# Antibody swaps at an arginine-rich face of RibF

One target arginine stood out at this site: in the starting model, antibody tyrosines surrounded it while an aspartate paired with its charge. It belonged to RibF, the putative bifunctional riboflavin kinase/FMN adenylyltransferase of Geobacillus thermodenitrificans. The binder was an antibody Fv, made of heavy chain (HC) and light chain (LC) variable domains.

Target sequence: MKVHEANQGLTLPGSVVAIGAFDGVHQGHQAVLRQAVERSRQLGVESVAYTIDPPPRCRFQGSRMLTTLQEKLDRFAVLGLNHAVVAHFDERYAARRVDAFIRELTALNPREVIVGQDFRFGRNREGDVALLRRHFPVRIVQTVCCADGQRISSTRIRELIERGEWEQSTVLLGWPLSS

Starting antibody: VH: QVQLQQWGAGLLKPSETLSLTCAVYGGSISSYYWSWIRQPPGKGLEWIGYIYYSGSTDYNPSLKSRVTISVDTSKNQFSLKLNSVTAADTAVYYCARDWGEYAFDIWGQGSLVTVSS VL: DIQMTQSPTSLSASVGDRVTITCRASQGISSWLTWYQQKPEKAPKSLIYAASSLQSGVPSRFSGSGSGTDFTLTISSLQPEDFATYYCQQYYDYPWTFGQGTRLEIK

Folding the sequences together gives this model.
């Protein structure tokens, strides 16, 4: 897997791009990322994980990251992603225009862009899925639930870890607990 | 097919307010950024600022204290105000469509604004 | 601010010549550079966007190359209508900035 910074101008002849914070690369994230890998093989193009580091919730709300950046990238590699594009999340990145994000994606020549239900981007969250669909084919991935019907999320996994419920946190995460 | 037409006062005295309007024809103002750029006679180009059709703005730090850009989506227009002008503000002023893939792909015809000494 | 420096500031050439104009950014801008042509008393016209992509309706004798900090506009066979001033512009980071211009004159 090749790793790039978002501003380094990666250009591809075609891609499938999954976008998210992917904190912990939990089983819900793995469903998204495996779909990106599968779709890219079907279309004869490369797979890309576009990820934000640190996650916005960790920056603004003080939430702990489930993984370091390197641990997240290693998990992407295990899942079979061809590329990771890392966007450093800070005040400057959060103030960027919506077209700056569209421009970065355009260079990847996406045949398909995979995002979550509530995906927003750009300054003041002015970018949404409708804007993204004007430029690219977009697939929305639905919330992934565990066997008991509860939602798999980084927030829930952090809560389980804080309560010492290691076995269930590992089941939802799909990786050994680390660092 | 998209065209920009601009108008406003061409001769000002020092301390007056520059005011220009740009209308969008053959397309919608929605879902784009809209910029103002100026060019002093015989000189290069300087970006003044932009507005998003939703109302969000950003300005060149060199002008930020004096500039206001506004949008009227119902009229398919956006405008520039520059307060407290001096002779240094004498330039041709352009409106332009602004999008991150193409930069400024469509320009207005230009408006010469002269500030008397 | 990202400073854009064009070279040369002016250039004399004959019809049919191959012309090369360069633009250097004070820091890396990836491929986010546009070339404009401006004739006297006219608005600038976009020629090349994203360093190398030809704008619709622009003749194929125009080409752009480069990434990072060093960029080139090439006119493969100069035509009478190509005598103009050429500007580069970065759109990598705010504020947007332009090169000082290159004036291309008939020899």
């Amino acid at each position: 897997m090749k790793v790039h910074e978002a501003n380094q101008g990666l250009t591809l002849p075609g891609s499938v791009v999954a976008i998210g914070a992917f904190d912990g690369v939990h089983q819900g994230h793995q469903a998204v990322l495996r779909q990106a890998v599968e779709r890219s093989r079907q279309l004869g193009v490369e797979s890309v994980a576009y990820t934000i580091d640190p996650p916005p919730r960790c920056r603004f709300q003080g939430s702990r990251m489930l993984t370091t950046l390197q641990e997240k990238l290693d998990r992407f590699a295990v899942l079979g992603l061809n590329h990771a594009v890392v966007a450093h999340f800070d005040e400057r990145y959060a103030a960027r225009r919506v077209d700056a994000f569209i421009r970065e994606l355009t260079a990847l020549n996406p045949r398909e862009v995979i995002v979550g239900q509530d995906f927003r981007f750009g300054r003041n969250r002015e970018g949404d899925v409708a804007l993204l669909r004007r430029h690219f084919p977009v697939r929305i991935v639905q919330t992934v639930c565990c066997a008991d019907g509860q939602r798999i999320s980084s927030t829930r996994i952090r809560e389980l870890i804080e309560r010492g419920e290691w076995e269930q946190s590992t089941v939802l995460l799909g990786w050994p607990l680390s660092s | 097919q998209v065209q920009l037409q601009q108008w406003g006062a061409g001769l000002l005295k020092p301390s007056e307010t520059l005011s220009l309007t740009c209308a969008v024809y053959g397309g919608s103002i929605s879902s784009y950024y809209w910029s103002w750029i100026r060019q002093p006679p015989g000189k290069g180009l300087e970006w003044i600022g932009y507005i998003y059709y939703s109302g969000s703005t950003d300005y060149n730090p060199s002008l930020k204290s004096r500039v206001t850009i506004s949008v009227d989506t119902s009229k398919n227009q956006f405008s520039l105000k520059l307060n407290s002008v001096t002779a240094a503000d004498t330039a041709v002023y352009y409106c332009a469509r602004d999008w991150g893939e193409y930069a400024f792909d469509i320009w207005g015809q230009g408006s010469l604004v002269t500030v008397s000494s | 601010d990202i400073q854009m420096t064009q070279s040369p500031t002016s250039l004399s050439a004959s019809v049919g010549d191959r012309v090369t104009i360069t633009c250097r950014a004070s820091q890396g801008i990836s491929s986010w550079l546009t070339w404009y042509q401006q004739k006297p008393e006219k608005a600038p016209k976009s020629l090349i966007y994203a360093a190398s992509s030809l704008q619709s309706g622009v003749p194929s004798r125009f080409s752009g190359s480069g990434s990072g900090t060093d960029f080139t506009l090439t006119i493969s066979s100069l035509q009478p209508e190509d005598f103009a001033t050429y500007y580069c512009q970065q759109y990598y980071d705010y504020p947007w900035t332009f090169g000082q211009g290159t004036r291309l004159e008939i020899k």

All structures and effects described here came from computational prediction of the interface, not from measurement. Numbering is sequential along each chain shown, rather than by an antibody scheme.

That arginine, target Arg97, met HC Tyr33, HC Tyr50, HC Asp98 and LC Tyr94. Among the antibody's binding loops, CDR-H2 faced target Arg123 and Glu126, while CDR-H3 reached target Asp99 and His135. Each variant was built on and compared with the best design so far, called the reference.

## HC D58N and HC G100A

Combining HC D58N with HC G100A gave a large predicted loss. HC Asp58 in CDR-H2 had only grazed target Arg123, while HC Gly100 in CDR-H3 had hydrogen-bonded through its backbone to target Asp99. The variant could not be placed reliably, so its contacts were unknown. An added methyl group may have crowded the loop, but neither swap was tested alone.

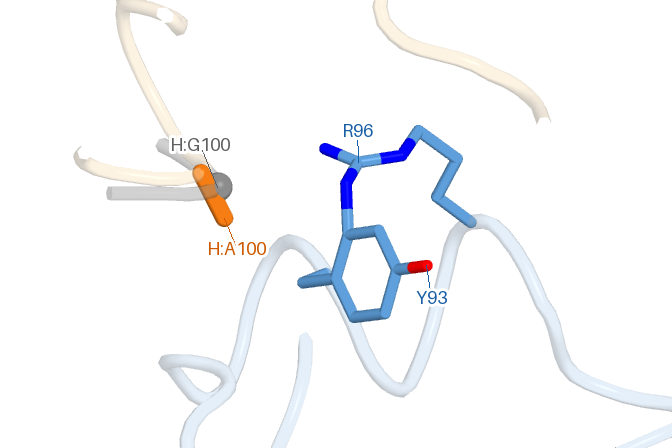
HC G100A near target Tyr93 and Arg96, with the old binder laid onto the new pose; in close-ups the old side chain is gray, the new one orange and target residues blue. Here and below, any dashes link polar atoms that lie close in one sampled model; some don't hold up in repeat predictions, and the text doesn't count them.

## HC D58N and LC D93E

With HC D58N and LC D93E, the modelled interface deteriorated sharply. LC Asp93 in CDR-L3 had formed a salt bridge with target Arg92, and afterwards no dependable pose emerged. Glutamate keeps the charge but reaches farther, which might have spoiled the pairing, although the HC swap could equally have been responsible.

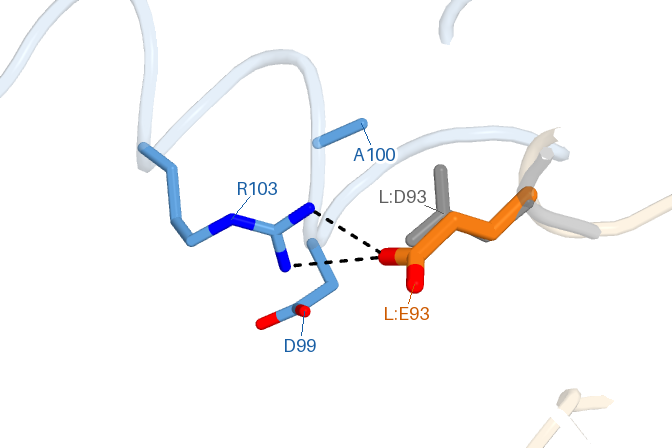
LC D93E with target Asp99, Ala100 and Arg103, the old binder overlaid on the new pose.

## HC D58N and LC W96L

The variant carrying HC D58N and LC W96L came out far behind in the prediction. LC Trp96 in CDR-L3 had made only marginal contact with target Arg97, and the new complex was too uncertain to read. The large ring may have supported neighboring loops in a way leucine could not, but its effect was not isolated.

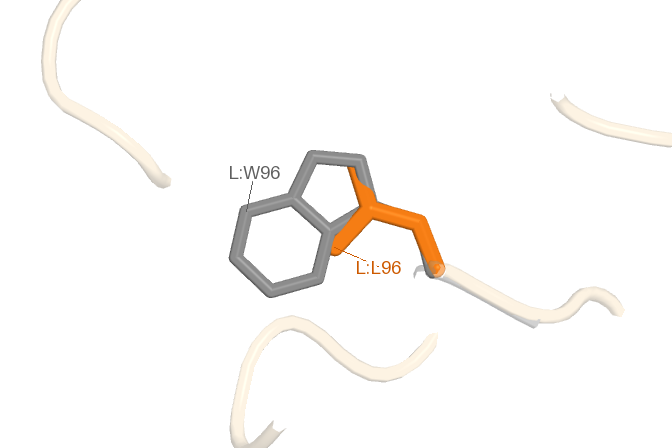
LC W96L, the old binder overlaid on the new pose, with no target residue close enough to draw.

## HC Y52I

On its own, HC Y52I was expected to hurt severely. HC Tyr52 in CDR-H2 had rested against target Glu126, whereas the isoleucine variant found no convincing placement. This suggested that the flat ring, or its hydroxyl, supplied a fit that a branched aliphatic side chain could not reproduce.

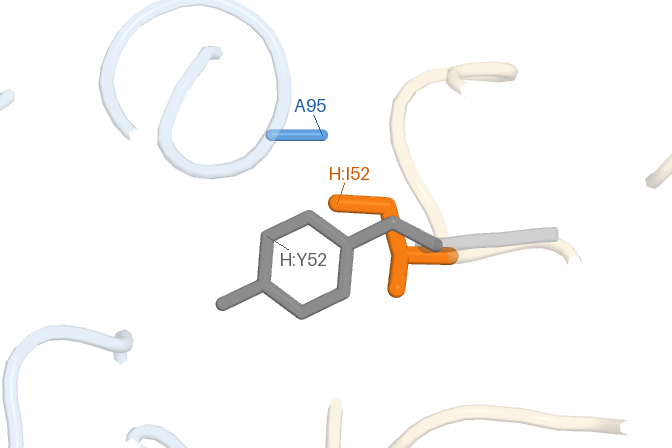
HC Y52I with target Ala95, the old binder overlaid on the new pose.

## HC Y32H and HC D58N

Pairing HC Y32H with HC D58N produced a large predicted loss, leaving the starting antibody as the reference. HC Tyr32 in CDR-H1 had only brushed target Arg134, and no new contacts could be assigned with confidence. Every variant containing HC D58N had fared very poorly, making it the common suspect, though always with a second swap. Its lost negative charge might have mattered against so many arginines.

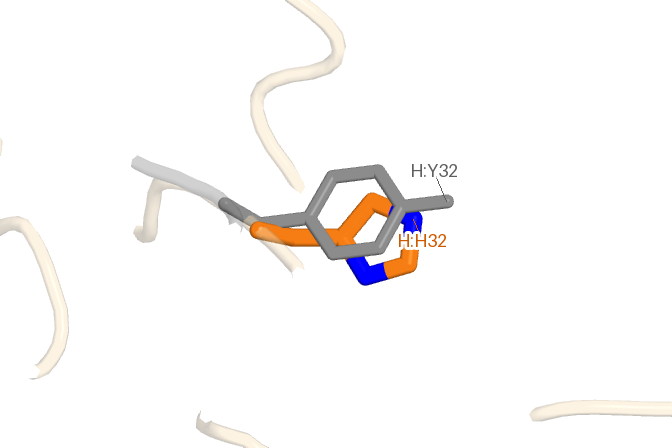
HC Y32H, the old binder overlaid on the new pose, with no target residue within drawing range.

## HC E101L

The modelled interface improved with HC E101L. At this CDR-H3 position, glutamate had scarcely reached target Arg103 and Thr106, while leucine packed against both helical residues. Elsewhere, HC Tyr52 and HC Trp99 gained contact with target Val98, and HC Trp99 also met target Leu131.

A glutamate near an arginine looks attractive, but this one had formed no salt bridge. Leucine probably suited the arginine's hydrocarbon stem and the threonine's methyl group, without the cost of burying a charge. This variant became the reference.

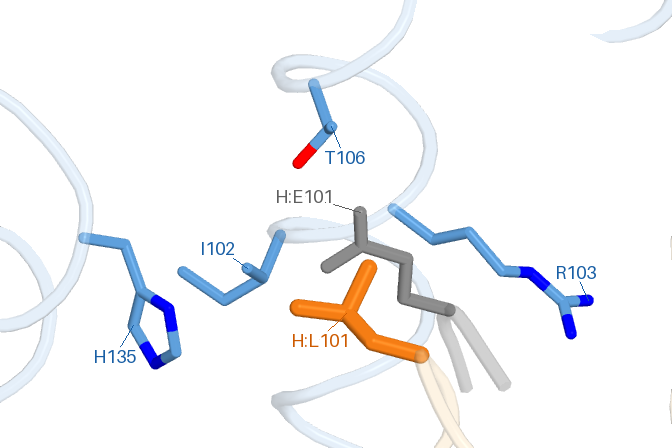
HC E101L with target Ile102, Arg103, Thr106 and His135.

## HC G27D, S31Y and Y53H with LC Q89L and Y92D

Together, HC G27D, HC S31Y, HC Y53H, LC Q89L and LC Y92D brought a predicted gain. In CDR-H1, HC Ser31 had both hydrogen-bonded to and packed against target Arg134; tyrosine kept only the packing. LC position 92 stayed at the fringe of target Arg103, and the other swapped positions had no persistent target contact before or after. HC Ser56 lost a hydrogen bond to target Asn124.

A ring can offer arginine a broad surface, but these contacts did not clearly explain the gain, and no single swap could be credited. All five were carried into the new reference.

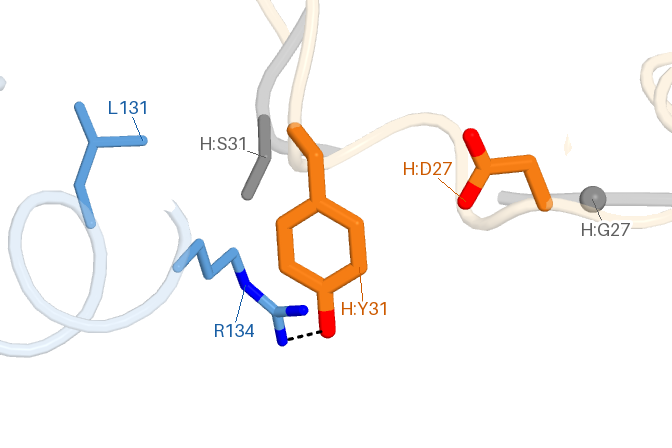
HC S31Y and HC G27D with target Leu131 and Arg134.

## HC L101F with LC S30H and A50K

The combination of HC L101F, LC S30H and LC A50K came out behind in the prediction and was dropped. HC Phe101 kept leucine's partners and added target Ala107. Two previously unengaged positions joined in: LC His30 lay against target Asn7, and LC Lys50 hydrogen-bonded to target Thr11 and the Gly9 backbone. LC Asp92 also gained a salt bridge and backbone hydrogen bond with target Arg103.

However, packing was lost between HC Trp99 and target Val98, and between HC Ser54 and target Glu126. The bulkier phenylalanine may have shifted the antibody, trading central fit for peripheral contacts.

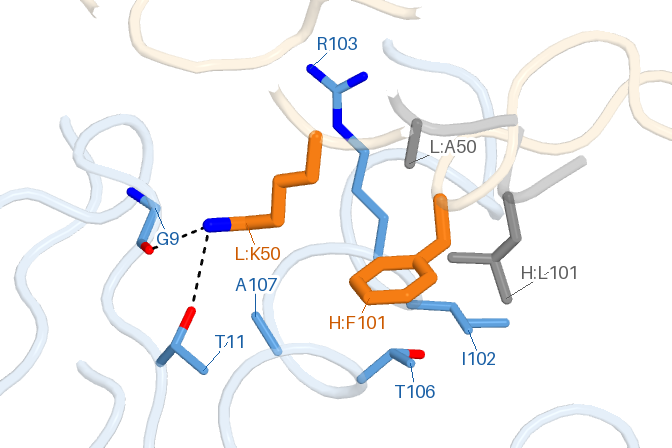
HC L101F and LC A50K with target Gly9, Thr11, Ile102, Arg103, Thr106 and Ala107.

## LC S30R

LC S30R left the prediction essentially unchanged and was not kept. The CDR-L1 serine had made no lasting contact, while arginine brought a positive charge close to target Arg103. LC Asp92 gained a salt bridge and backbone hydrogen bond to that same residue, and HC Ser56 recovered its bond to target Asn124. Repulsion and attraction may have roughly cancelled.

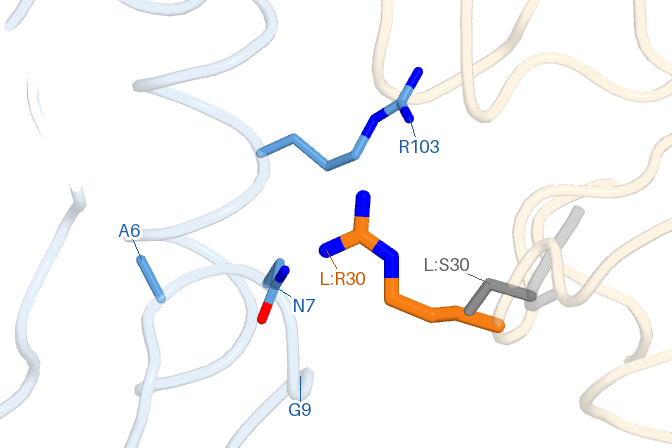
LC S30R with target Ala6, Asn7, Gly9 and Arg103.

## HC D27G and LC G28D

The reversion HC D27G, together with LC G28D, came out about level in the prediction. Neither position steadily touched the target in either form. LC Tyr91 gained packing with target Arg103 and LC Trp96 with target Arg97, while HC Leu101 slipped off target Thr106. Moving an acidic group between these loops apparently mattered little, and the reference stayed.

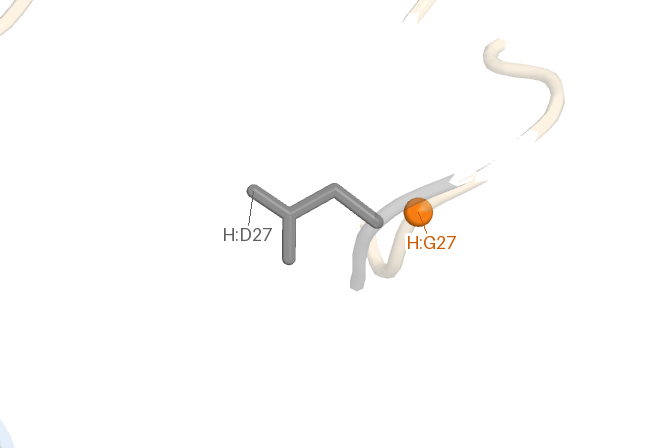
HC D27G, with no target residue near enough to draw.

## HC Y50D

HC Y50D was expected to hurt and was not retained. The CDR-H2 tyrosine had lain against target Arg97 and hydrogen-bonded to target Arg123; aspartate instead formed a salt bridge with Arg97. HC Asp58 also paired with target Arg123, and LC Trp96 met target Arg97.

In CDR-H3, however, HC Gly100 lost its backbone bond to target Arg103, and HC Leu101 lost its packing on target Arg103 and Thr106. New charge pairs apparently could not replace the ring's shape and bulk.

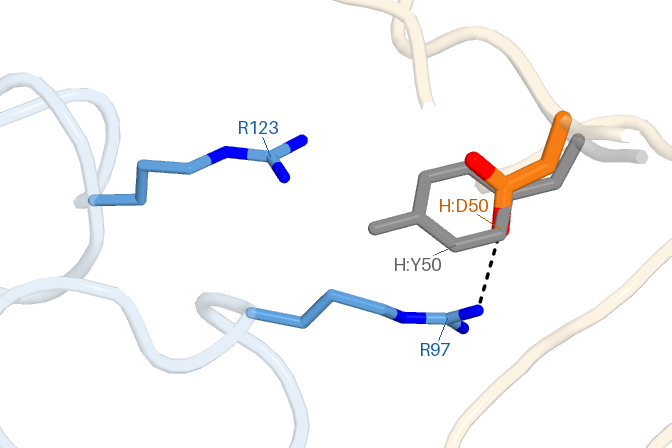
HC Y50D with target Arg97 and Arg123.

## HC D27G and D58E with LC S30H

HC D27G, HC D58E and LC S30H together made no appreciable predicted difference, so none was kept. HC Glu58 reached target Arg123 in a salt bridge that the shorter aspartate had lacked. HC position 27 remained out of contact, and LC His30 just skimmed target Asn7.

LC Trp96 gained packing on target Arg97, but HC Trp99 left target Val98, and HC Leu101 left target Arg103 and Thr106. The gains may have offset the losses; losing those CDR-H3 contacts did not always mean a poorer prediction.

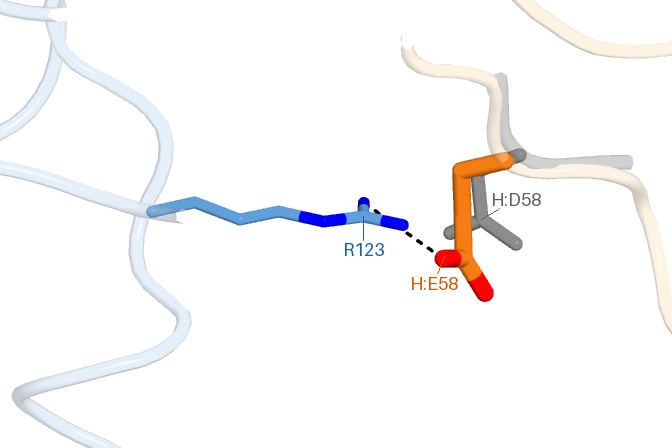
HC D58E with target Arg123.

## LC G28D and A50K

LC G28D with LC A50K gave a slight predicted gain, and both entered the reference. Neither position, in CDR-L1 and CDR-L2 respectively, held a steady target contact before or after, so the contacts did not explain the result. LC Lys50 was at least tolerated here, hinting that its earlier companions, HC Phe101 in particular, had caused that variant's loss.

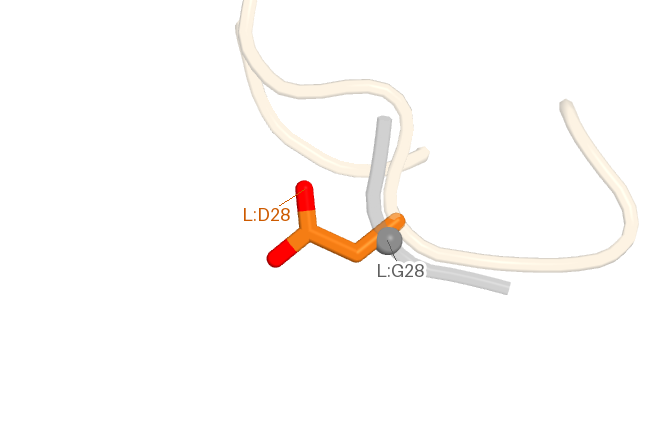
LC G28D, with no target residue close enough to show.

## HC S56N

The modelled interface deteriorated with HC S56N, and serine stayed. HC Ser56 in CDR-H2 had hydrogen-bonded to target Glu126. Asparagine kept that bond, added one to target Asn124 and packed against target Arg123 and Glu126, but HC Tyr52 lost contact with target Val98. The larger side chain may have gripped this target loop at the expense of nearby hydrophobic packing.

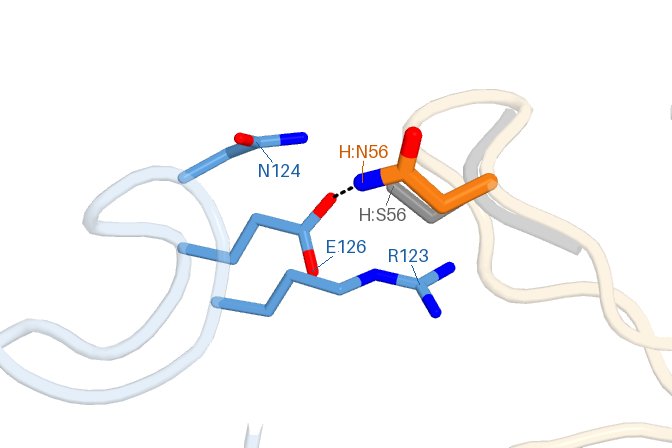
HC S56N with target Arg123, Asn124 and Glu126.

## HC T57Q and L101Y

A large predicted loss followed HC T57Q with HC L101Y, and neither was kept. The backbone hydrogen bond from HC Thr57 in CDR-H2 to target Arg123 dwindled to a glancing contact with glutamine. HC Tyr101, like phenylalanine before it, extended leucine's footprint to target Ala107.

HC Tyr31 gained a hydrogen bond to target Arg134, and LC Asp92 a salt bridge to target Arg103. Yet HC Tyr52 and HC Ser54 lost packing on target Glu126, as did HC Trp99 on target Val98. The similar losses in both aromatic variants suggested that a ring was too bulky at HC position 101, although neither isolated it.

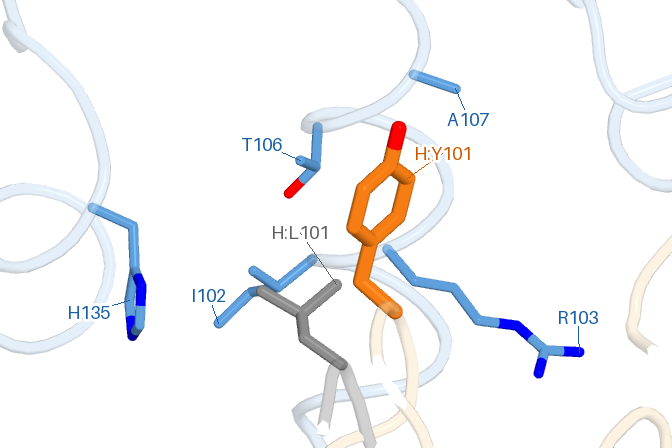
HC L101Y with target Ile102, Arg103, Thr106, Ala107 and His135.

## The resulting design

The best design was the reference established by LC G28D and A50K. It also carried HC G27D, S31Y, Y53H and E101L, plus LC Q89L and Y92D. It came out far ahead of the start in the prediction, with a confidently modelled interface.

Final antibody: VH: QVQLQQWGAGLLKPSETLSLTCAVYGDSISYYYWSWIRQPPGKGLEWIGYIYHSGSTDYNPSLKSRVTISVDTSKNQFSLKLNSVTAADTAVYYCARDWGLYAFDIWGQGSLVTVSS VL: DIQMTQSPTSLSASVGDRVTITCRASQDISSWLTWYQQKPEKAPKSLIYKASSLQSGVPSRFSGSGSGTDFTLTISSLQPEDFATYYCLQYDDYPWTFGQGTRLEIK

In this model, HC Tyr31 lay against target Ala130, Leu131 and Arg134. HC Asp27 formed a salt bridge with target Arg134, although earlier variants that removed the aspartate had come out level.

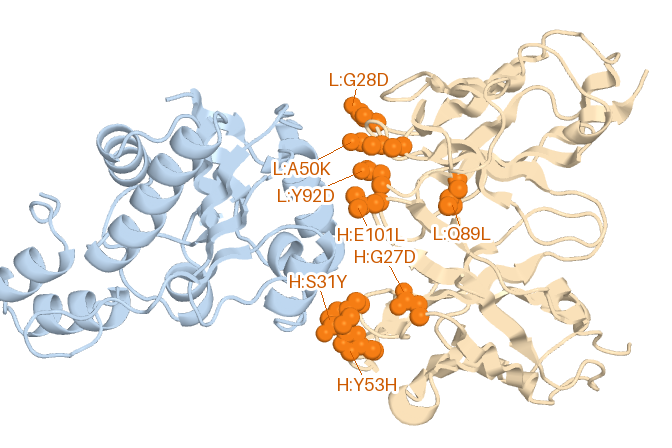
The whole final complex, with the target pale blue, the binder pale orange and side chains that differ from the start as orange spheres.

## What this target wanted from a binder

The predictions favored aromatic packing around target Arg97, supplied by HC Tyr33, HC Tyr50 and LC Tyr94, with HC Asp98 providing the countercharge. In CDR-H3, HC Trp99 covered target Val98, Ile102, Leu131 and His135, and HC Gly100 offered backbone hydrogen bonds. A medium-sized hydrophobic residue, leucine, was preferred at HC position 101 against target Arg103 and Thr106.

At target Glu126, the predictions favored tyrosine at HC position 52 and a small hydroxyl side chain at HC position 56, with HC Ser54 bonding alongside. The best model also retained the HC Thr57 backbone bond to target Arg123, LC Trp32 against target Arg103, and the LC Asp93 salt bridge to target Arg92.

The clearest swaps to avoid were HC Y52I, Y50D and S56N, each a predicted loss on its own. Asparagine at HC position 58 and aromatic rings at HC position 101 were disfavored only in combinations. Overall, the predictions favored preserving the central fit over adding salt bridges or hydrogen bonds that disturbed it.